# Side-chain swaps in a nanobody against ribonuclease P protein component 1

The target was ribonuclease P protein component 1 from *Cuniculiplasma divulgatum*.

Target sequence: MVYNIYGEEYLGRKITVLNSKNRQLLGVTGIVVKETKNMFSIEKSDMVRQIPKDSCDFNVNVEGTNYLIKGNLIRYRPENRLKELRKINKNLRRMN

Starting nanobody, numbered sequentially along the chain: EVQLVESGGGLVQAGGSLRLSCVASGIDFSGATMAWYRQPPGNERDWVATILGRVTLYADSVKGRFTVSRDNAKNTLYLQMNSLEPEDTATYYCWDVNNQIWGQGTLVTVSS

Folding the sequences together gives this model.
């Protein structure tokens, strides 16, 4: 299977909010400590913040490599996201 | 030391074009996620565009009018701005996402 960042496990990865409808979140970065269907919980400097997926775009760093992800395409529980890759890829092409 | 320097701002009439540049030093530019943000007078900073390799993302308000690009040989990020409107008036900043470093900004003023 070809590598697809949308099928990656995000727990433990560094993410940065690139865009958000909530301007208070712009540029927020941290390590993902929890992921639910709709949210990331990220930690930096012993502070944990809740970041909605739906309204944000992210940079994700995986083992030194950067990737861009659209948060509204990953509104799935982590365990279900691999099953939804075809749908995610279809929606990504429609947006581009 | 990481340093970002923007240039290319100025006064332009509505409907006109400008090309902004951001020269980066002290980073692995080819692998960097780079972004443009803007801060309109009296307002908060807004996202404009992001580029990583050949992948680009744009704010809805600039899609189709602005193009972000990069020249890895020159460690330079570009923003081509076409069909400018008065609402595009802002100080434009480049941002190195991984290092969380901002440039000093370049002012773009679009007159009606």
């Amino acid at each position: 299977m070809v590598y697809n960042i949308y099928g990656e496990e995000y727990l433990g990865r560094k993410i940065t909010v690139l865009n958000s409808k909530n301007r208070q979140l712009l540029g927020v970065t941290g390590i993902v400590v929890k992921e639910t269907k709709n949210m990331f919980s990220i930690e930096k400097s012993d502070m944990v913040r809740q970041i909605p997926k739906d309204s944000c775009d992210f940079n994700v760093n995986v083992e030194g490599t950067n990737y861009l992800i659209k948060g509204n395409l990953i509104r799935y529980r982590p365990e279900n996201r691999l099953k939804e890759l075809r749908k995610i890829n279809k929606n990504l092409r429609r947006m581009n | 030391e990481v340093q970002l320097v923007e240039s290319g701002g100025g006064l332009v009439q509505a409907g006109g074009s400008l090309r902004l540049s951001c020269v980066a030093s002290g980073i692995d530019f080819s692998g960097a996620t780079m972004a443009w943000y803007r801060q309109p007078p009296g307002n908060e900073r807004d996202w404009v565009a992001t580029i990583l390799g050949r992948v680009t993302l744009y704010a809805d308000s600039v899609k189709g009018r602005f193009t972000v690009s990069r020249d890895n040989a020159k460690n330079t990020l570009y923003l081509q701005m076409n069909s400018l409107e008065p609402e595009d008036t802002a100080t434009y900043y480049c941002w190195d996402v991984n290092n969380q470093i901002w440039g000093q900004g370049t002012l773009v003023t679009v007159s009606s």

Every structure and binding effect described here was predicted by computation rather than measured.

## The CDR loops and the target's strands

The first mutant, G31T in CDR1 with L52I in CDR2, appeared to hurt predicted binding. Position 31 kept its backbone hydrogen bond to target N66, and isoleucine packed against target N66, Y67 and L68 as leucine had. These unchanged contacts did not explain the decline, and the starting design remained the incumbent.

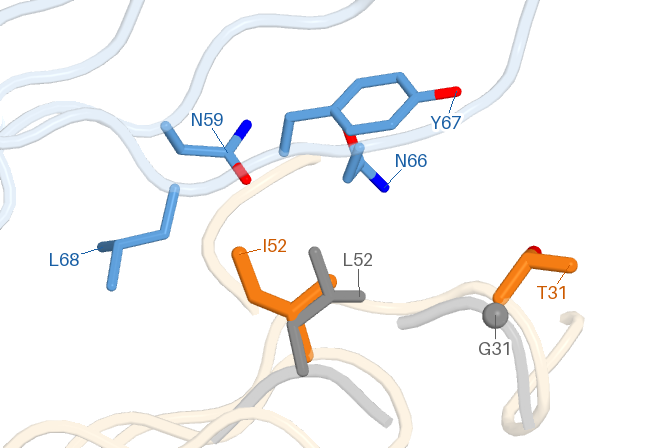
L52I and G31T near target N59, N66, Y67 and L68, with old side chains in gray, new ones in orange and target residues in blue. Here and below, any dashes link polar atoms that lie close in one sampled model; the text counts only contacts that most of the models share.

Relative to the incumbent, G31M, T33H and L52H greatly weakened the modelled association. No reliable complex emerged. In CDR1, T33 had both hydrogen-bonded to and packed against target N59, a double role that a bulkier histidine may have been unable to fill.

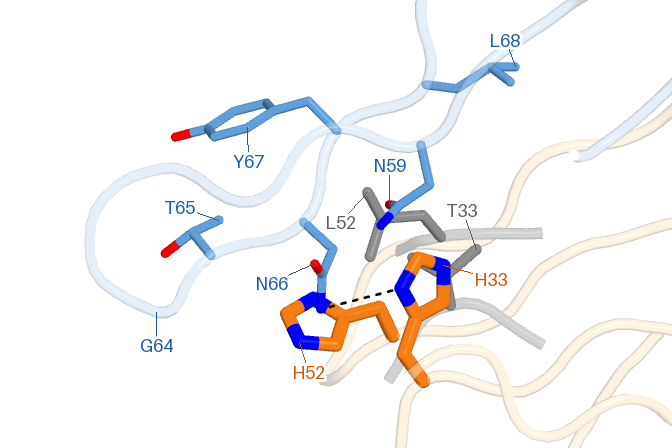
T33H and L52H beside target N59, N66, Y67 and L68.

For V55Y, N98Y and Q100Y, the predicted effect was strongly unfavorable, and the binder's position became uncertain. V55 in CDR2 had rested on target L68, while N98 and Q100 in CDR3 had hydrogen-bonded to target N66 and the G27 backbone. Tyrosine rings probably could not reproduce the amides' geometry.

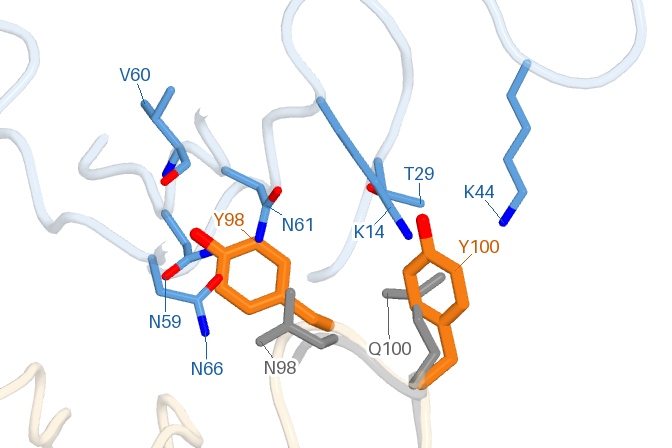
Q100Y and N98Y, laid onto the incumbent's pose, near target K14, T29 and N66.

Combining G31H, T50F and V97H seemed to hurt computed binding badly, leaving no trustworthy placement. T50 in CDR2 had packed on target L18 and L68, and V97 in CDR3 on target T16, L18 and N59. Rings in place of these compact side chains plausibly crowded the strands.

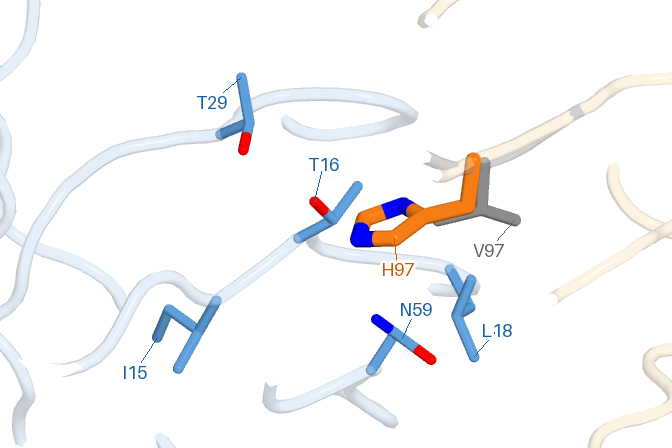
V97H, laid onto the incumbent's pose, near target T16, L18 and N59.

Against the incumbent, L52F, N98T and Q100N sharply weakened the predicted association. The complex could not be modelled with confidence. Threonine and asparagine retained polarity but shortened the reach of CDR3, while phenylalanine enlarged the side chain facing target Y67 and L68; any of these could have mattered.

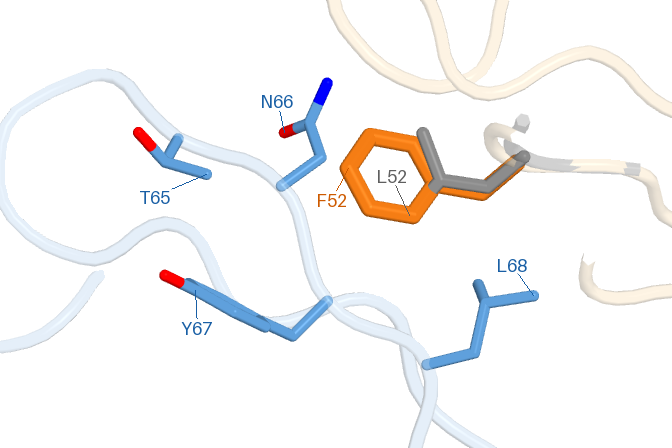
L52F, laid onto the incumbent's pose, beside target N66, Y67 and L68.

## The edges of CDR1 and CDR2

The computed effect of G31K with L57T was favorable, and this mutant became the incumbent. K31 preserved the backbone bond to target N66, and binder T33 gained a hydrogen bond to the same residue. Meanwhile, T57 and V55 no longer packed on target L68. The new bond may have outweighed that lost packing, although neither swap was tested alone.

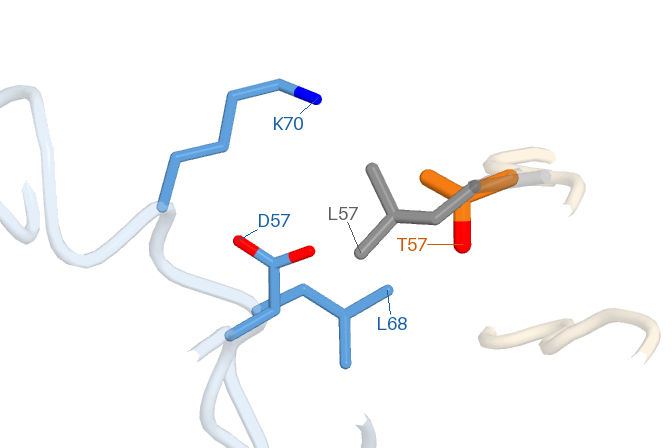
L57T near target D57, L68 and K70.

Introducing T33Y and V97W appeared very damaging to predicted binding. The model found no dependable arrangement. Both original residues had lain against target N59, and T33 had also bonded to N66, so large aromatic replacements probably lacked room.

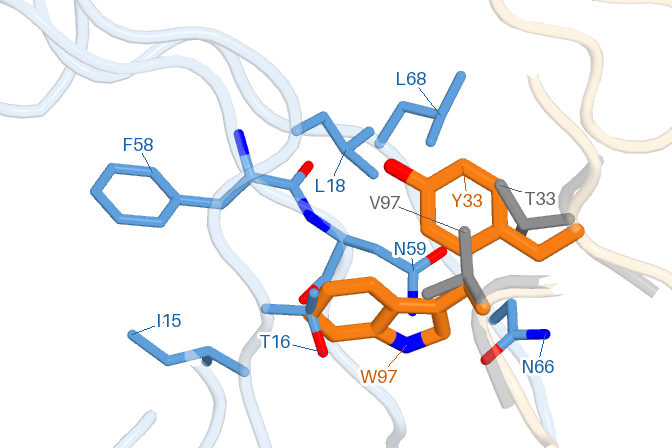
V97W and T33Y, laid onto the incumbent's pose, near target T16, L18, N59 and N66.

## CDR3 and its neighbors

Compared with the incumbent, T50S, V97A and N98G weakened the modelled association considerably. S50 left target L68 and only grazed L18, while A97 scarcely reached valine's former partners. G98 made a backbone bond to target K14, but the hydrogen bonds from positions 33 and 98 to target N66 disappeared. New packing by binder T33 and W95 on target L18, and by V55 on L68, apparently did not compensate.

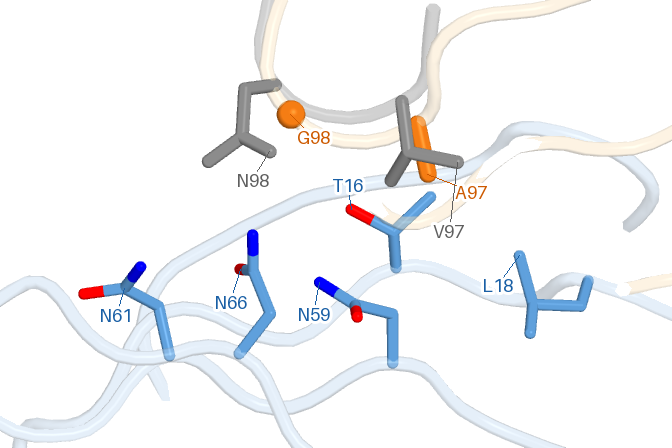
V97A and N98G near target T16, L18, N59 and N66.

For L52Q with N98D, the predicted effect was markedly unfavorable, with no credible docking. Glutamine put a polar group where leucine had covered target Y67 and L68. Aspartate kept asparagine's shape but could not donate a side-chain hydrogen bond, which target N66 may have required.

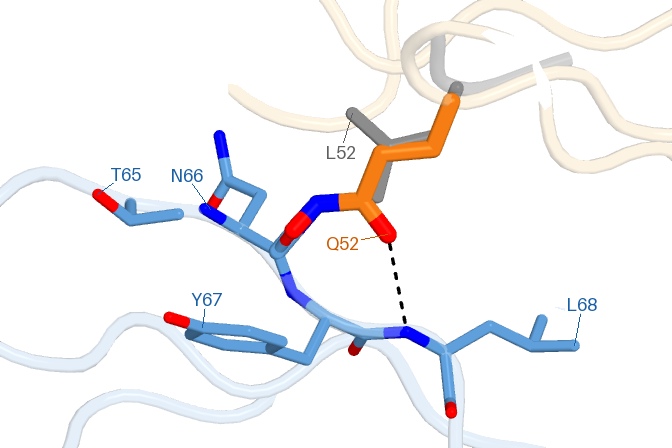
L52Q beside target N66, Y67 and L68.

The mutant carrying K31L, A32P and W95F seemed to help computed binding and became the incumbent. L31 made no lasting contact, giving up the backbone bond to target N66, which P32 only brushed, as alanine had. In CDR3, F95 stayed on target G27 but left T16, and binder V97 lost its packing on target L18. These losses did not explain the gain; proline may have stiffened CDR1, but no mutant isolated it.

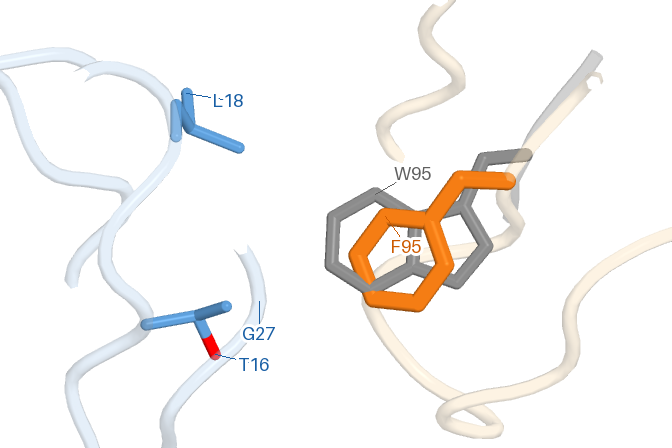
W95F near target T16, L18 and G27.

## Around target N66, Y67 and L68

Relative to the new incumbent, L52M and V55T greatly weakened the predicted association. Methionine kept leucine's partners, while T55 lost valine's faint contact with target L68. Binder V97 regained target L18, but T33 stopped packing on target N59 and T50 on L68. The cost may therefore have arisen through shifts in neighboring residues.

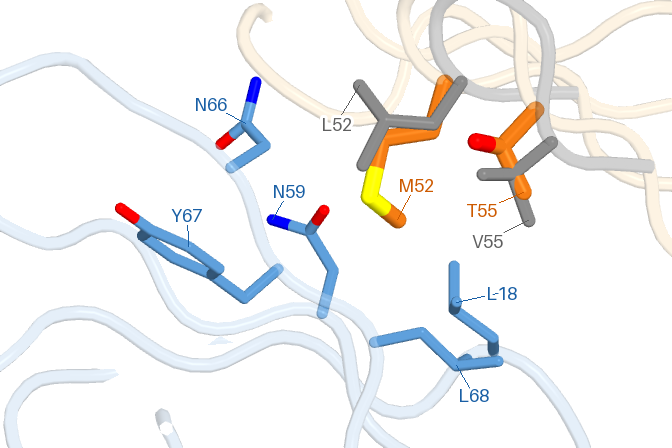
L52M and V55T near target L18, N59, N66, Y67 and L68.

The modelled effect of T50S, F95L and N98A was strongly unfavorable, and no convincing complex formed. The swaps removed a methyl group from the residue on target L68, the ring over target G27 and the amide bonded to target N66. Together they probably left too little to hold the loops in place.

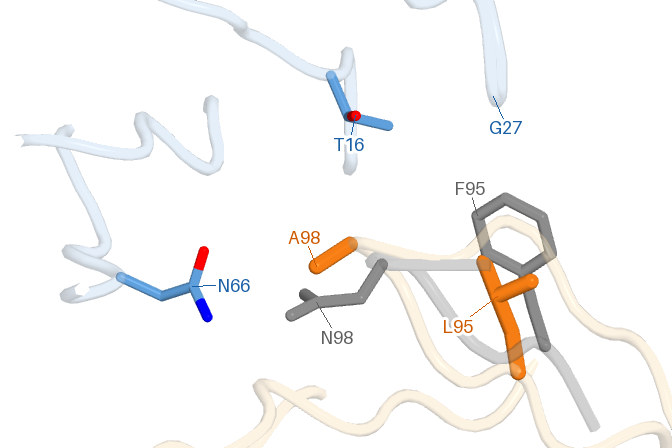
N98A and F95L near target T16, G27 and N66.

Pairing L52R with N98Y appeared to hurt predicted binding severely. The binder's placement was again unreliable. Arginine brought a long, charged side chain to the largely nonpolar surface of target Y67 and L68, and tyrosine replaced the small amide at target N66; either could have been a poor fit.

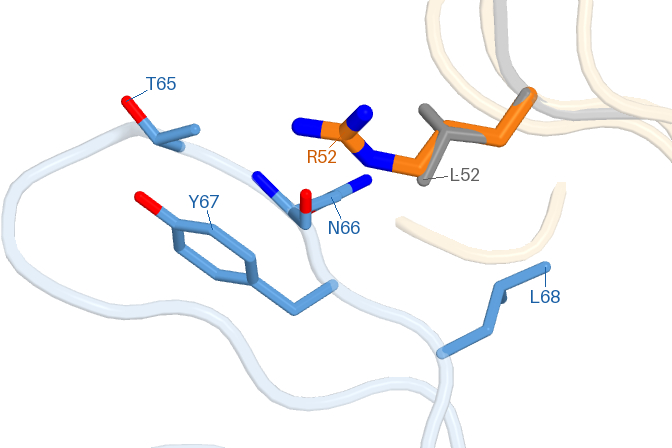
L52R, laid onto the incumbent's pose, beside target N66, Y67 and L68.

Against the incumbent, S30R, L52F and F95W substantially weakened the computed association, leaving the binding mode unresolved. S30 in CDR1 had made no persistent contact, and tryptophan at 95 had been accommodated in earlier incumbents. Suspicion thus fell on phenylalanine crowding target Y67 and L68, though the swaps could not be separated.

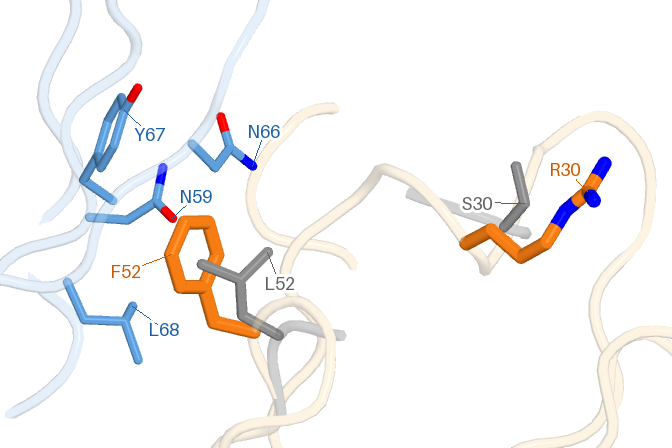
L52F and S30R, laid onto the incumbent's pose, near target N59, N66, Y67 and L68.

## The loops facing target N59 and N66

For T33P, F95W and N98D, the predicted effect was highly unfavorable. No well-defined complex resulted. Besides enlarging the ring at target G27, the swaps removed the hydroxyl of T33 and the amide of N98, probably dismantling the hydrogen bonding to target N59 and N66.

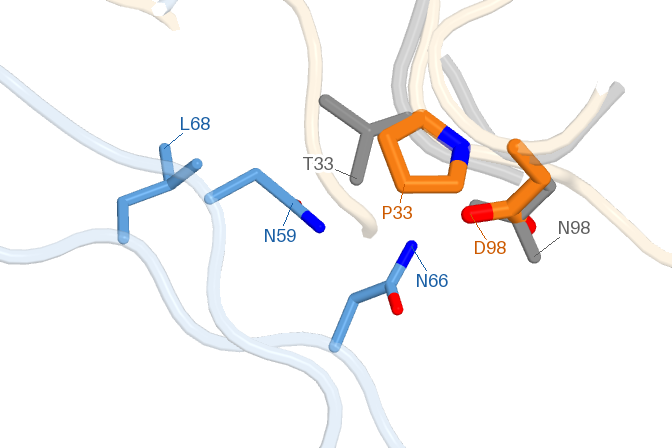
T33P and N98D, laid onto the incumbent's pose, near target N59, N66 and L68.

Together, P32L, L52I and V97N seemed to hurt modelled binding greatly and gave no secure placement. Leucine lifted proline's constraint beside target N66, and isoleucine moved the branch point of the side chain facing target Y67 and L68. Asparagine may also have been too polar to replace valine's packing on target T16 and N59.

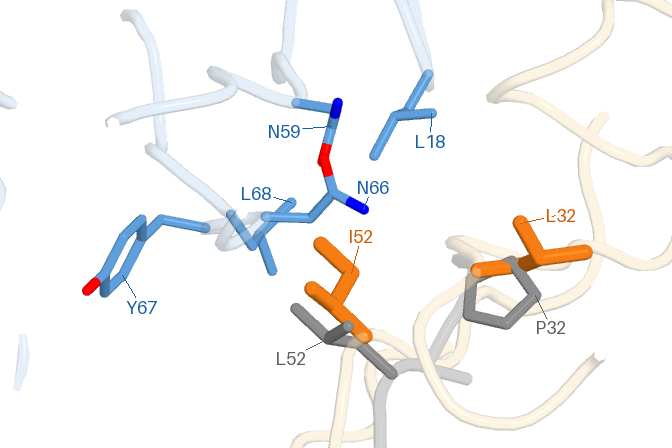
L52I and P32L near target N59, N66, Y67 and L68.

Compared with the incumbent, P32S, N98S and Q100K sharply weakened the predicted association. The binder's orientation was uncertain. Serine may have loosened CDR1 at 32 and fallen short of target N66 at 98, while lysine added charge where Q100 had by then come to pack on target T29.

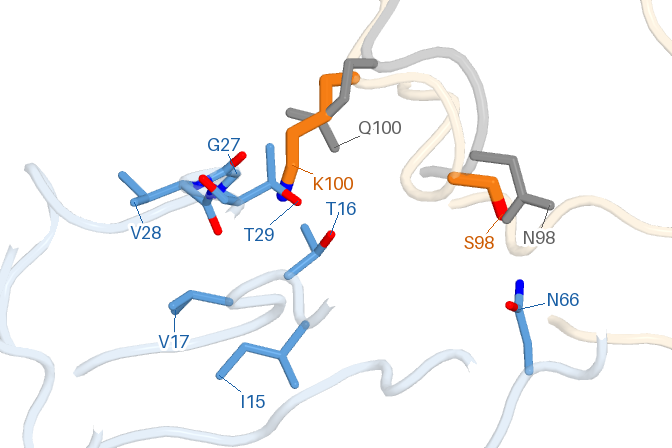
Q100K and N98S, laid onto the incumbent's pose, near target G27, T29 and N66.

The computed effect of L31D, T33P and N98S was strongly unfavorable. D31, like leucine, had no stable partner. P33 packed on target N66 but lost threonine's hydrogen bonds to N59 and N66, and S98 traded the bond to N66 for a backbone bond to target K14. Binder V97 regained target L18 and Q100 bonded to target T29, apparently without offsetting those losses.

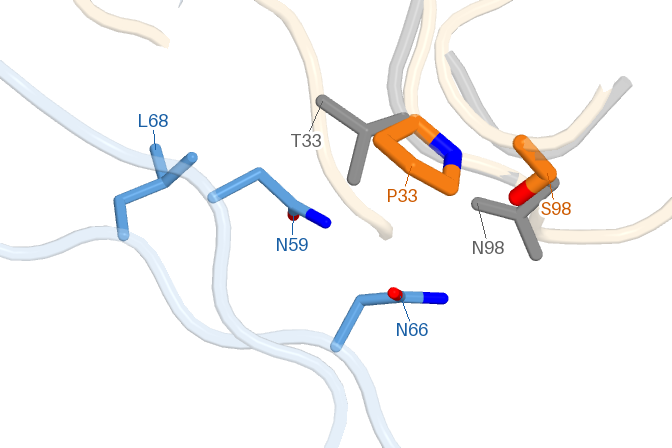
T33P and N98S near target N59, N66 and L68.

## The interface as a whole

The best design carried G31L, A32P, L57T and W95F. Its complex was modelled confidently, and it was predicted to bind far better than the start.

Final sequence: EVQLVESGGGLVQAGGSLRLSCVASGIDFSLPTMAWYRQPPGNERDWVATILGRVTTYADSVKGRFTVSRDNAKNTLYLQMNSLEPEDTATYYCFDVNNQIWGQGTLVTVSS

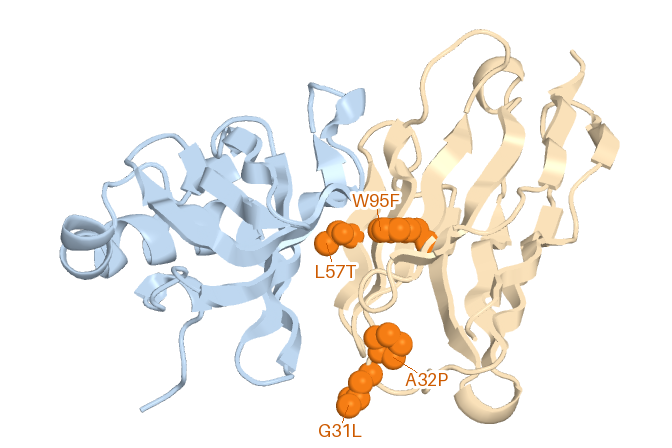
The whole final complex, with the target in pale blue, the binder in pale orange and side chains that differ from the start as orange spheres.

The predictions favored small polar side chains at the target's asparagines: T33 hydrogen-bonding to N59 and N66, and N98 to N66. Around them, they favored modest packing residues, with L52 on target N66, Y67 and L68, T50 on L68, V97 on T16 and N59, and Q100 on T29. An aromatic ring at 95 covered target G27.

The framework also contributed, although these contacts were never varied. Binder Y37 bonded to the backbone of target L18 and packed on L26, W47 lay on target N19, and E44 packed against target R23, with which D46 formed a salt bridge.

The predictions left room for change at peripheral positions 31, 32 and 57. They disfavored mutants with rings at 33, 50 or 97, with several contact residues trimmed together, or with any tested replacement of L52 or N98. Because swaps always came in groups, these preferences for single positions remained inferences.